User: The target is a bacterial KTSC domain-containing protein.

Target sequence: MKRRPVSSSSLASVGYDEPTSTLEIEFTSGSVYQYFDVPAEVYSDLMSASCLGRFFSRRVRGRYRYLPL

Starting antibody Fv, with heavy (HC) and light (LC) chains each numbered sequentially: VH: EVQLLESGGGVVQPGGSLRLSCAASGFTIYDYDMNWVRQAPGRGLEWVSAIIALSDITYYADSVKGRFTISRDNSKNTLYLQMNSLRAEDTAVYYCAKAGDEHGGRPGEHYLDYWGQGTLVTVSS VL: DIVMTQSPLSLPVTPGEPASISCRSSQSLQTKQGINFLDWYLQKPGQSPQLLIYLASKRYSGVPDRFSGSGSGTDFTLKISRVEAEDVGVYYCMQSRKFTYTFGQGTRLEIK

Co-folded model of the target and the binder:
Amino acid sequence: MKRRPVSSSSLASVGYDEPTSTLEIEFTSGSVYQYFDVPAEVYSDLMSASCLGRFFSRRVRGRYRYLPL
Amino acid sequence: EVQLLESGGGVVQPGGSLRLSCAASGFTIYDYDMNWVRQAPGRGLEWVSAIIALSDITYYADSVKGRFTISRDNSKNTLYLQMNSLRAEDTAVYYCAKAGDEHGGRPGEHYLDYWGQGTLVTVSS
Amino acid sequence: DIVMTQSPLSLPVTPGEPASISCRSSQSLQTKQGINFLDWYLQKPGQSPQLLIYLASKRYSGVPDRFSGSGSGTDFTLKISRVEAEDVGVYYCMQSRKFTYTFGQGTRLEIK
């Protein structure tokens, strides 16, 4: 999945595939995870957030099924 | 070496309460989804509850929601299940189970790769 | 809740012969990326459950290659190519697609 670099202390890049509702996150640690059944509005809100790391922790972490890559 | 050891089972009357413990070693309990799974005598497996890695997010089976509370103490590396308003149908062996980490120990897998030996809870009048 | 249905519930097998266990779900366990959140467990007599197969077809570390998983969507199969005496026990499928996780009823494999 193609990802965009982001400015965050914990997230390095973020991608979203709307046809599959899949959010993909590269962390600054180098880990990459895919999150499933993520609504497009959650992705949009993440990319608009003032702090992407906090948004991820509050709105994404543990709320969607996911796999590390 | 990963190990999980349940304790706190026993005999209790209907409407009573019991707290189960699961002592973990060989990994940091906060880093993995942790689960309770139960098995009534002579019956199949039933998932009961989970607490999600790196968070305080919890999930419960409908059969126990509002009566059971999953929690953990990270300083003791121990998972708990507080069981209130116990019913006869809660009689079972209770297992704690760790979510898997096939990708080199990274947290967030969902399958249950390590299980404890179980502790028996008997609810009888 | 997603209902998991196993068949057969009892499976007597002659050692050295193959065995096949079916698991069906009331809802699809497959993501749009084709990932199936279906796992297989074995509970040997007097023991705790142990993981065999995860994500429908991936063999867990240390599981013999005579065990294989297949299927997608709502229909899944566990196969044992040559049953050994140590394979006796109850086999469970579990869906991890959505909370609440749910198990099948179990399939008791016995040596006849």

Reply: All structures and outcomes here are computed rather than measured, with effects on binding inferred from how the predicted interfaces score.

User: The first step is LC F99Y, in CDR-L3. What happens?

Reply: It scores above the starting design and becomes the current lead. With LC Phe99, the antibody cannot be placed reliably on the target, whereas LC Tyr99 rests against target Arg65. Tyrosine keeps the ring and adds a hydroxyl, which may suit this polar neighborhood.

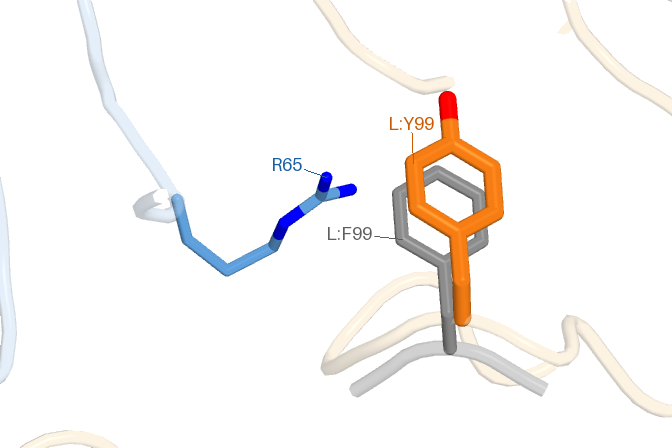
LC F99Y beside target Arg65, with the old side chain gray, the new one orange and target residues blue. Throughout, dashed lines are the polar contacts of just the one model drawn; a bond that most other predictions lack is treated as absent in the text.

User: What about HC Y30R, in CDR-H1?

Reply: It scores about level with the current lead and is not kept. Neither tyrosine nor arginine makes a consistent target contact here, which probably explains the indifference.

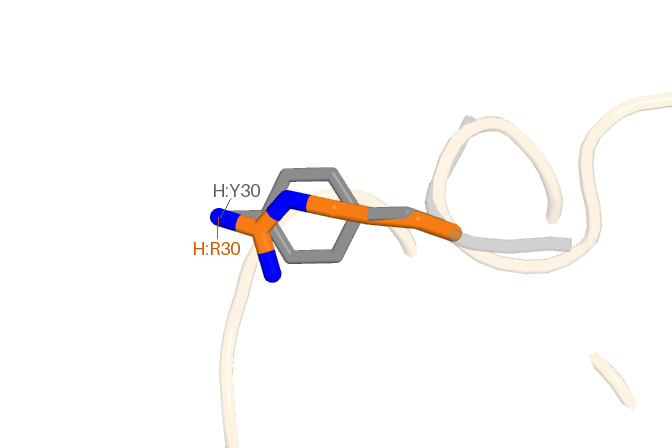
HC Y30R, with no target residue near enough to be drawn.

User: How do LC Y99K and LC Y101L fare together in CDR-L3?

Reply: The calculation disfavors them, so the current lead stands. Both tyrosines lie against target Arg65, and LC Tyr101 also hydrogen-bonds to it. With lysine and leucine, the binding arrangement becomes uncertain. Rings may suit arginine's flat, charged end, and lysine could repel it, but the two effects are not separated.

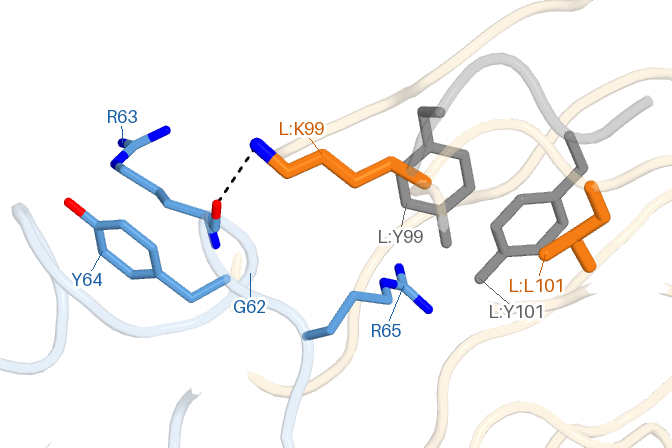
LC Y99K and LC Y101L with target Gly62, Arg63, Tyr64 and Arg65.

User: And LC F37Y, in CDR-L1, with LC Y99F?

Reply: This pair scores far below the current lead and is dropped. Beforehand, LC Phe37 contacts target Phe36, Arg65 and Leu67, and LC Tyr99 meets the same arginine. Afterward, no dependable pose emerges. Undoing the first gain plausibly contributes, though each substitution's share is unknown.

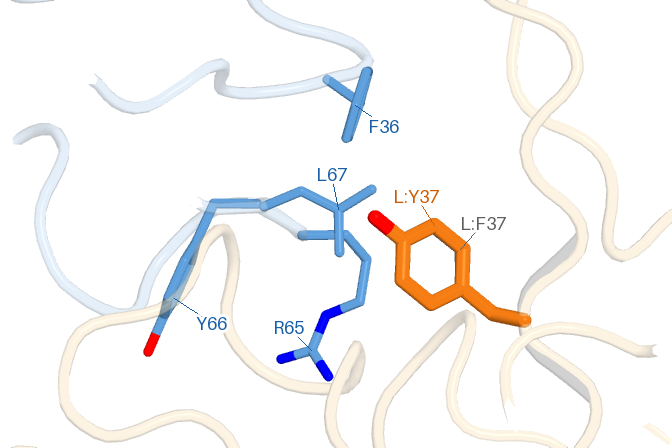
LC F37Y, laid onto the earlier design's pose, with target Phe36, Arg65, Tyr66 and Leu67.

User: What comes of LC Q33A in CDR-L1 plus LC R97Y in CDR-L3?

Reply: They are strongly favored by the calculation, and both enter the current lead. LC Gln33 hydrogen-bonds to target Thr22 and touches Phe36, while alanine keeps only the Phe36 contact. At LC position 97, a salt bridge to target Asp37 becomes a hydrogen bond from tyrosine.

Nearby, LC Thr31 now meets target Asp37, the LC Lys32 backbone hydrogen-bonds to that aspartate, and LC Tyr99 reaches target Gly62. The loops may be settling more closely, but neither substitution can take the credit alone.

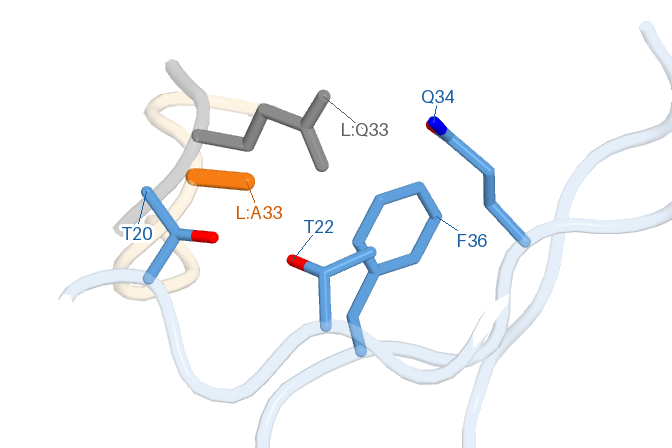
LC Q33A with target Thr20, Thr22, Gln34 and Phe36.

User: What does LC F37Y do by itself?

Reply: It is expected to hurt, so LC Phe37 stays. Tyrosine retains contact with target Phe36 and Arg65 but loses Leu67. LC Lys32 gains a hydrogen bond to target Ser21, while HC His110 loses its hold on target Arg65 and the Tyr66 backbone. The hydroxyl may fit poorly in this largely hydrophobic spot and shift its neighbors.

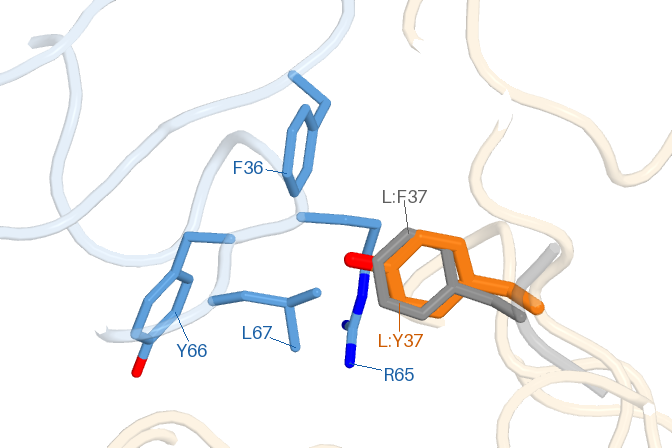
LC F37Y among target Phe36, Arg65, Tyr66 and Leu67.

User: How about HC E102F, in CDR-H3, with LC A33K?

Reply: The pair scores above the current lead, and both substitutions are carried forward. HC Glu102 has no lasting target contact, whereas phenylalanine lies against target Pro68 and Leu69, a natural hydrophobic match. LC Lys33 extends alanine's contact with target Phe36 to Thr20, Thr22 and Gln34, and LC Lys32 gains a hydrogen bond to target Ser21. Added coverage at either site could explain the gain.

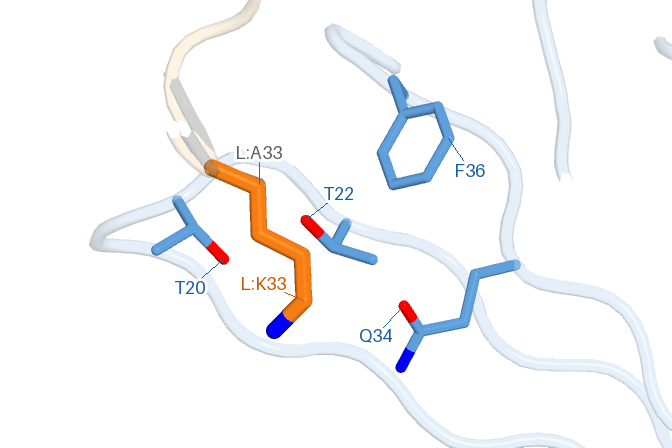
LC A33K with target Thr20, Thr22, Gln34 and Phe36.

User: What is the effect of HC E109D, also in CDR-H3?

Reply: The calculation sees little difference, and the current lead is unchanged. Either acid only grazes target Leu67. The HC Gly108 backbone gains a hydrogen bond to target Tyr66, while HC Arg106 loses its bond to the target Leu69 backbone and LC Phe37 parts from target Leu67. These shifts may roughly cancel.

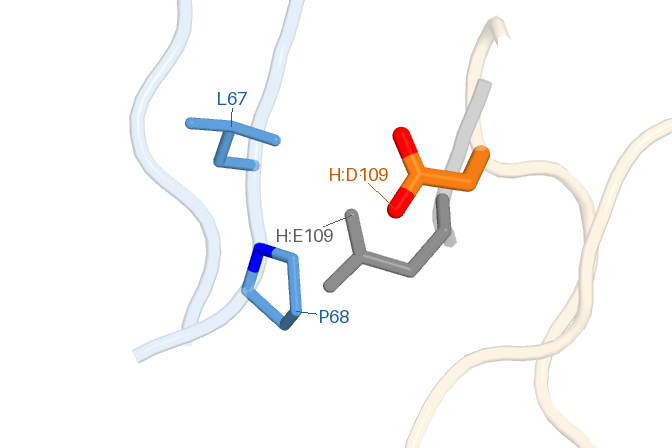
HC E109D near target Leu67 and Pro68.

User: And HC G108M, in the same loop, with LC Y99W?

Reply: Together they are expected to hurt greatly, and neither is kept. HC Gly108 skims target Tyr33, Tyr66, Leu67 and Pro68, while methionine settles against Pro68. LC Trp99 covers target Gly62 through Arg65 as tyrosine does, but its hydrogen bond goes to the backbone of Gly62 instead of Tyr64. Extra bulk at either position, or the relocated bond, could be responsible.

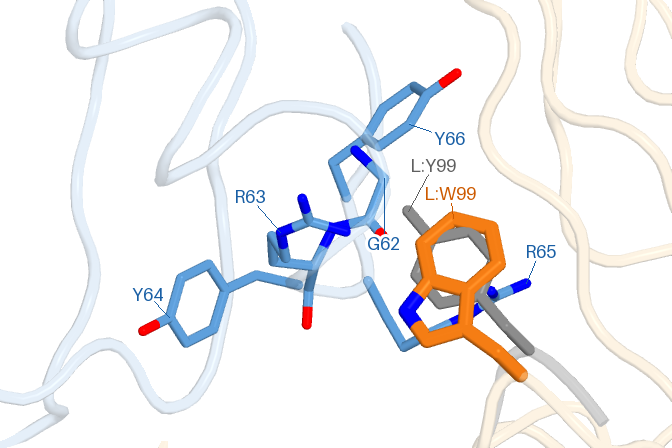
LC Y99W along target Gly62 through Tyr66.

User: What about HC L54D, in CDR-H2, with LC Y101E?

Reply: This variant scores far below the current lead and is set aside. HC Leu54 leans on target Arg61, and LC Tyr101 on target Arg65. Each new acid forms a salt bridge with the corresponding arginine, but HC Ile57 loses target Arg63 and LC Phe37 loses target Leu67. Charged groups are costly to pull out of water, so the bridges may not repay the lost packing.

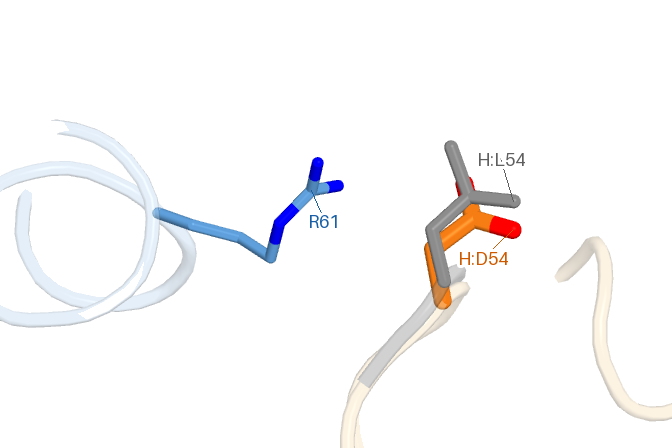
HC L54D beside target Arg61.

User: How does HC R106Y in CDR-H3 fare with LC K32S in CDR-L1?

Reply: The calculation strongly disfavors the pair, so the current lead stays. HC Arg106 hydrogen-bonds to the target Leu69 backbone, whereas tyrosine bonds to target Ser29 and touches Tyr33. LC Ser32 trades lysine's hydrogen bond to target Ser21 for new ones to Asp37 and the Thr20 backbone, and LC Thr31 loses target Asp37. The new bonds apparently fail to replace the old interactions.

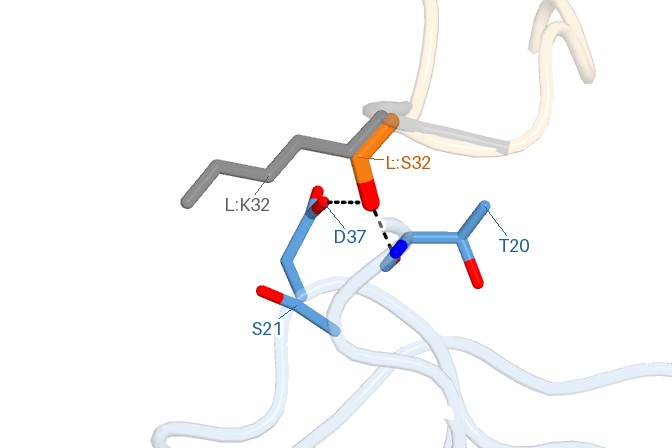
LC K32S with target Thr20, Ser21 and Asp37.

User: What happens with LC Y99F alone?

Reply: It scores far below the current lead, so tyrosine remains. LC Tyr99 spans target Gly62 through Arg65 and hydrogen-bonds to the Tyr64 backbone, while phenylalanine keeps only Arg65. Since the residues differ by just a hydroxyl, that bond probably holds the ring along the target loop.

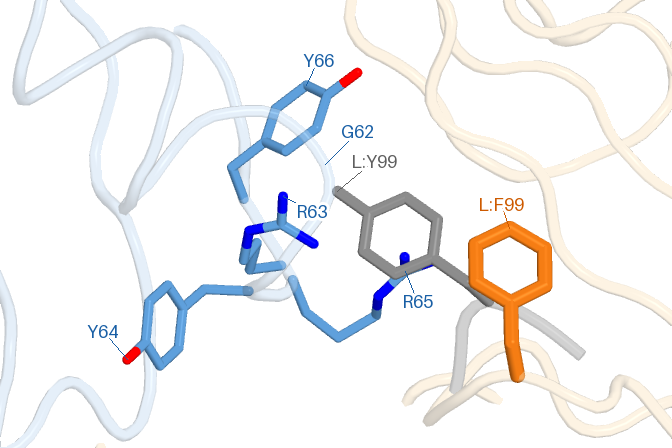
LC Y99F along target Gly62 through Tyr66.

User: And LC Y99F combined with LC K33Q?

Reply: This is also heavily disfavored and is not adopted. LC Gln33 hydrogen-bonds to target Gln34 and still meets Phe36, but lacks lysine's reach to Thr20 and Thr22. LC Phe99 gives up tyrosine's loop contacts and merely brushes target Arg65, and LC Thr31 loses target Asp37. The missing hydroxyl could suffice to explain the drop, so glutamine's effect is unclear.

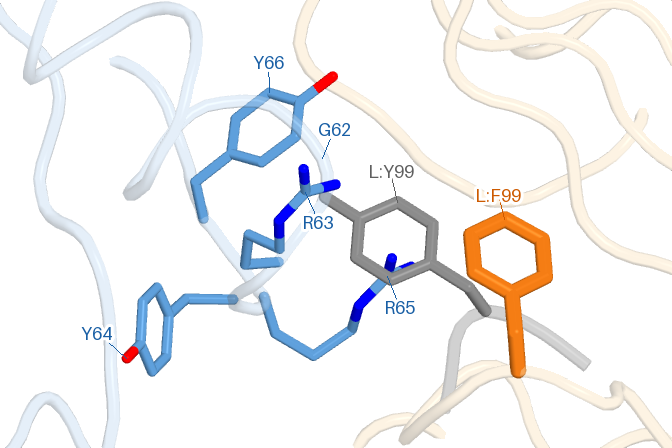
LC Y99F with target Gly62, Arg63, Tyr64, Arg65 and Tyr66.

User: What do HC S55H in CDR-H2 and HC H110D in CDR-H3 do?

Reply: They are expected to hurt badly, and both are discarded. HC Ser55 hardly reaches target Arg61, but HC His110 nestles against target Arg65 and Tyr66, hydrogen-bonding to the former and to the latter's backbone. The variant cannot be positioned with confidence. Losing the histidine seems the likelier cause, though this step does not isolate it.

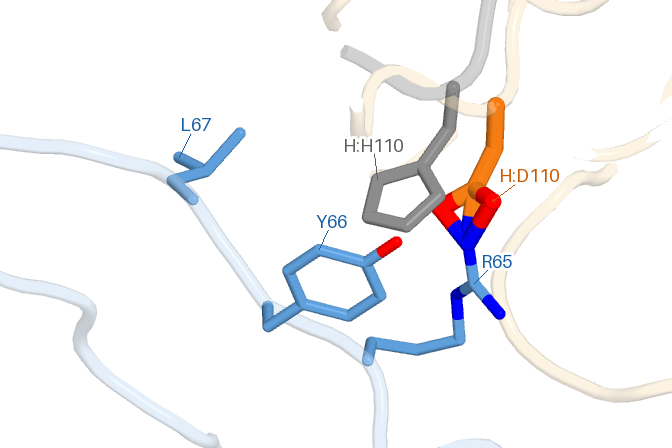
HC H110D with target Arg65, Tyr66 and Leu67.

User: How does LC K32T compare?

Reply: It scores below the current lead, which keeps its lysine. Threonine preserves the contact with target Thr20 and the bond from its own backbone to target Asp37. It adds another bond to Asp37 but loses the one to target Ser21. LC Lys33 gains a bond to target Gln34, while LC Thr31 loses target Asp37. As in the serine variant, a short hydroxyl side chain may engage that aspartate at its neighbor's expense.

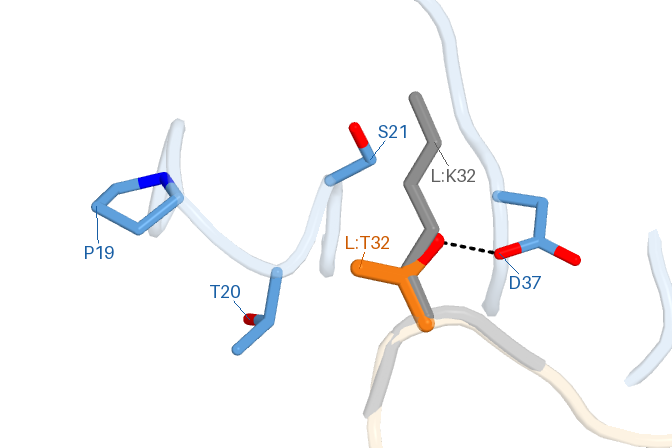
LC K32T with target Pro19, Thr20, Ser21 and Asp37.

User: What about the adjacent LC T31L?

Reply: Leucine is strongly disfavored by the calculation and is not retained. LC Thr31 fits against target Phe36 and Asp37, and the variant has no trustworthy pose. Leucine may be too large or too nonpolar, but there are no new contacts to settle which.

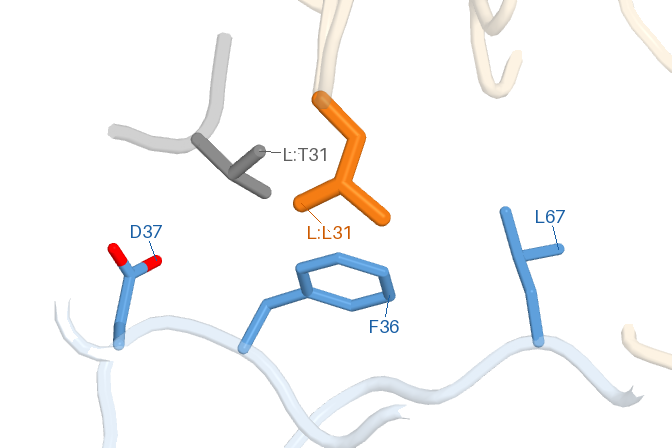
LC T31L with target Phe36, Asp37 and Leu67.

User: And HC I52Q, in CDR-H2, with LC K32A?

Reply: The combination scores far below the current lead and is rejected. HC Ile52 lightly touches target Gly62, and glutamine adds only glancing contacts with Arg61 and Tyr66. LC Ala32 keeps the target Thr20 and Asp37 interactions but loses the Ser21 bond.

Although the LC Tyr97 backbone gains a bond to target Arg65, HC Leu54, HC Ile57 and LC Tyr99 lose target Arg61, Arg63 and Gly62, respectively. That suggests a looser fit along the loop, with neither substitution singled out.

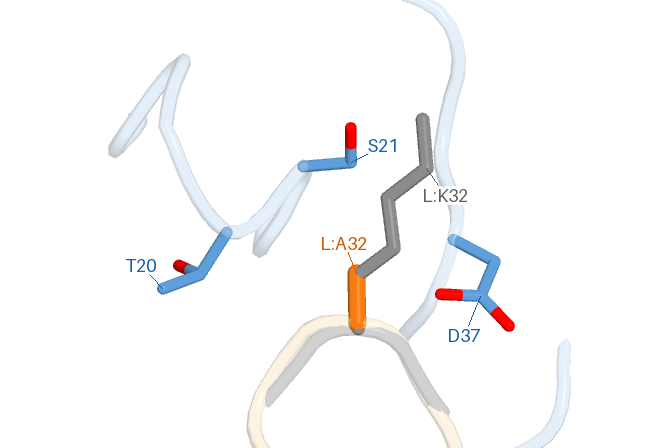
LC K32A with target Thr20, Ser21 and Asp37.

User: What results from HC F102E with LC Y99F?

Reply: These reversions are expected to hurt severely, leaving the current lead in place. HC Glu102 gives up phenylalanine's contacts with target Pro68 and Leu69. LC Phe99 loses the bond to the target Tyr64 backbone and meets only Arg65. Because LC Y99F alone is so costly, this step cannot show what HC Phe102 is worth.

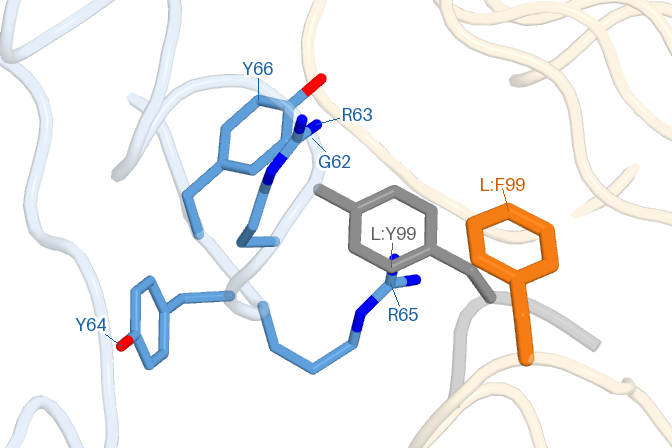
LC Y99F beside target Gly62 through Tyr66.

User: Which design is best overall, and what does this target want from a binder?

Reply: The best is the lead formed by adding HC E102F and LC A33K. It differs from the start by HC E102F, LC Q33K, LC R97Y and LC F99Y, scores far above it, and has a confidently predicted interface.

Final design: VH: EVQLLESGGGVVQPGGSLRLSCAASGFTIYDYDMNWVRQAPGRGLEWVSAIIALSDITYYADSVKGRFTISRDNSKNTLYLQMNSLRAEDTAVYYCAKAGDFHGGRPGEHYLDYWGQGTLVTVSS VL: DIVMTQSPLSLPVTPGEPASISCRSSQSLQTKKGINFLDWYLQKPGQSPQLLIYLASKRYSGVPDRFSGSGSGTDFTLKISRVEAEDVGVYYCMQSYKYTYTFGQGTRLEIK

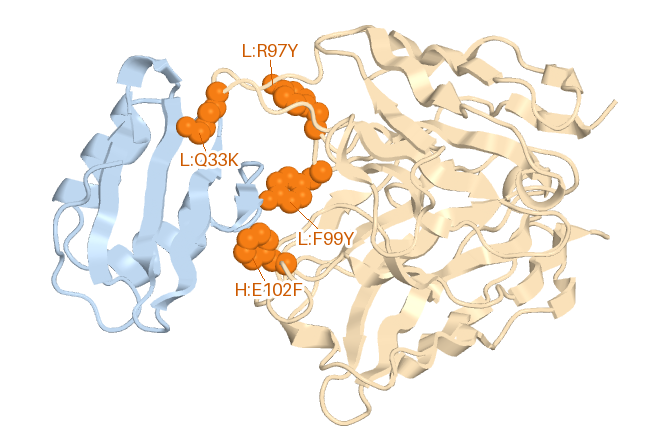
The whole final complex, with the target pale blue, the binder pale orange and side chains that differ from the start as orange spheres.

The predictions favor rings that can also hydrogen-bond around target Arg65. The clearest case is LC Tyr99, which bonds to the target Tyr64 backbone. LC Tyr101 and HC His110 flank the same arginine, though their support comes from paired substitutions. Nonpolar HC Leu54 and HC Ile57 cover target Arg61 and Arg63.

Around target Phe36, Asp37 and Leu67, single substitutions favor compact threonine at LC 31, lysine at LC 32 to reach target Ser21, and hydrophobic phenylalanine at LC 37. The long LC Lys33, the hydrogen-bonding LC Tyr97, and HC Phe102 against target Pro68 and Leu69 all belong to favored pairs, with their individual value unresolved.

The predictions argue against removing the hydroxyl at LC 99, adding one at LC 37, placing leucine at LC 31 or shortening LC Lys32. More tentatively, they disfavor extra bulk at HC 108 and LC 99, and acids in place of the side chains that lie against the target's arginines, even where salt bridges form.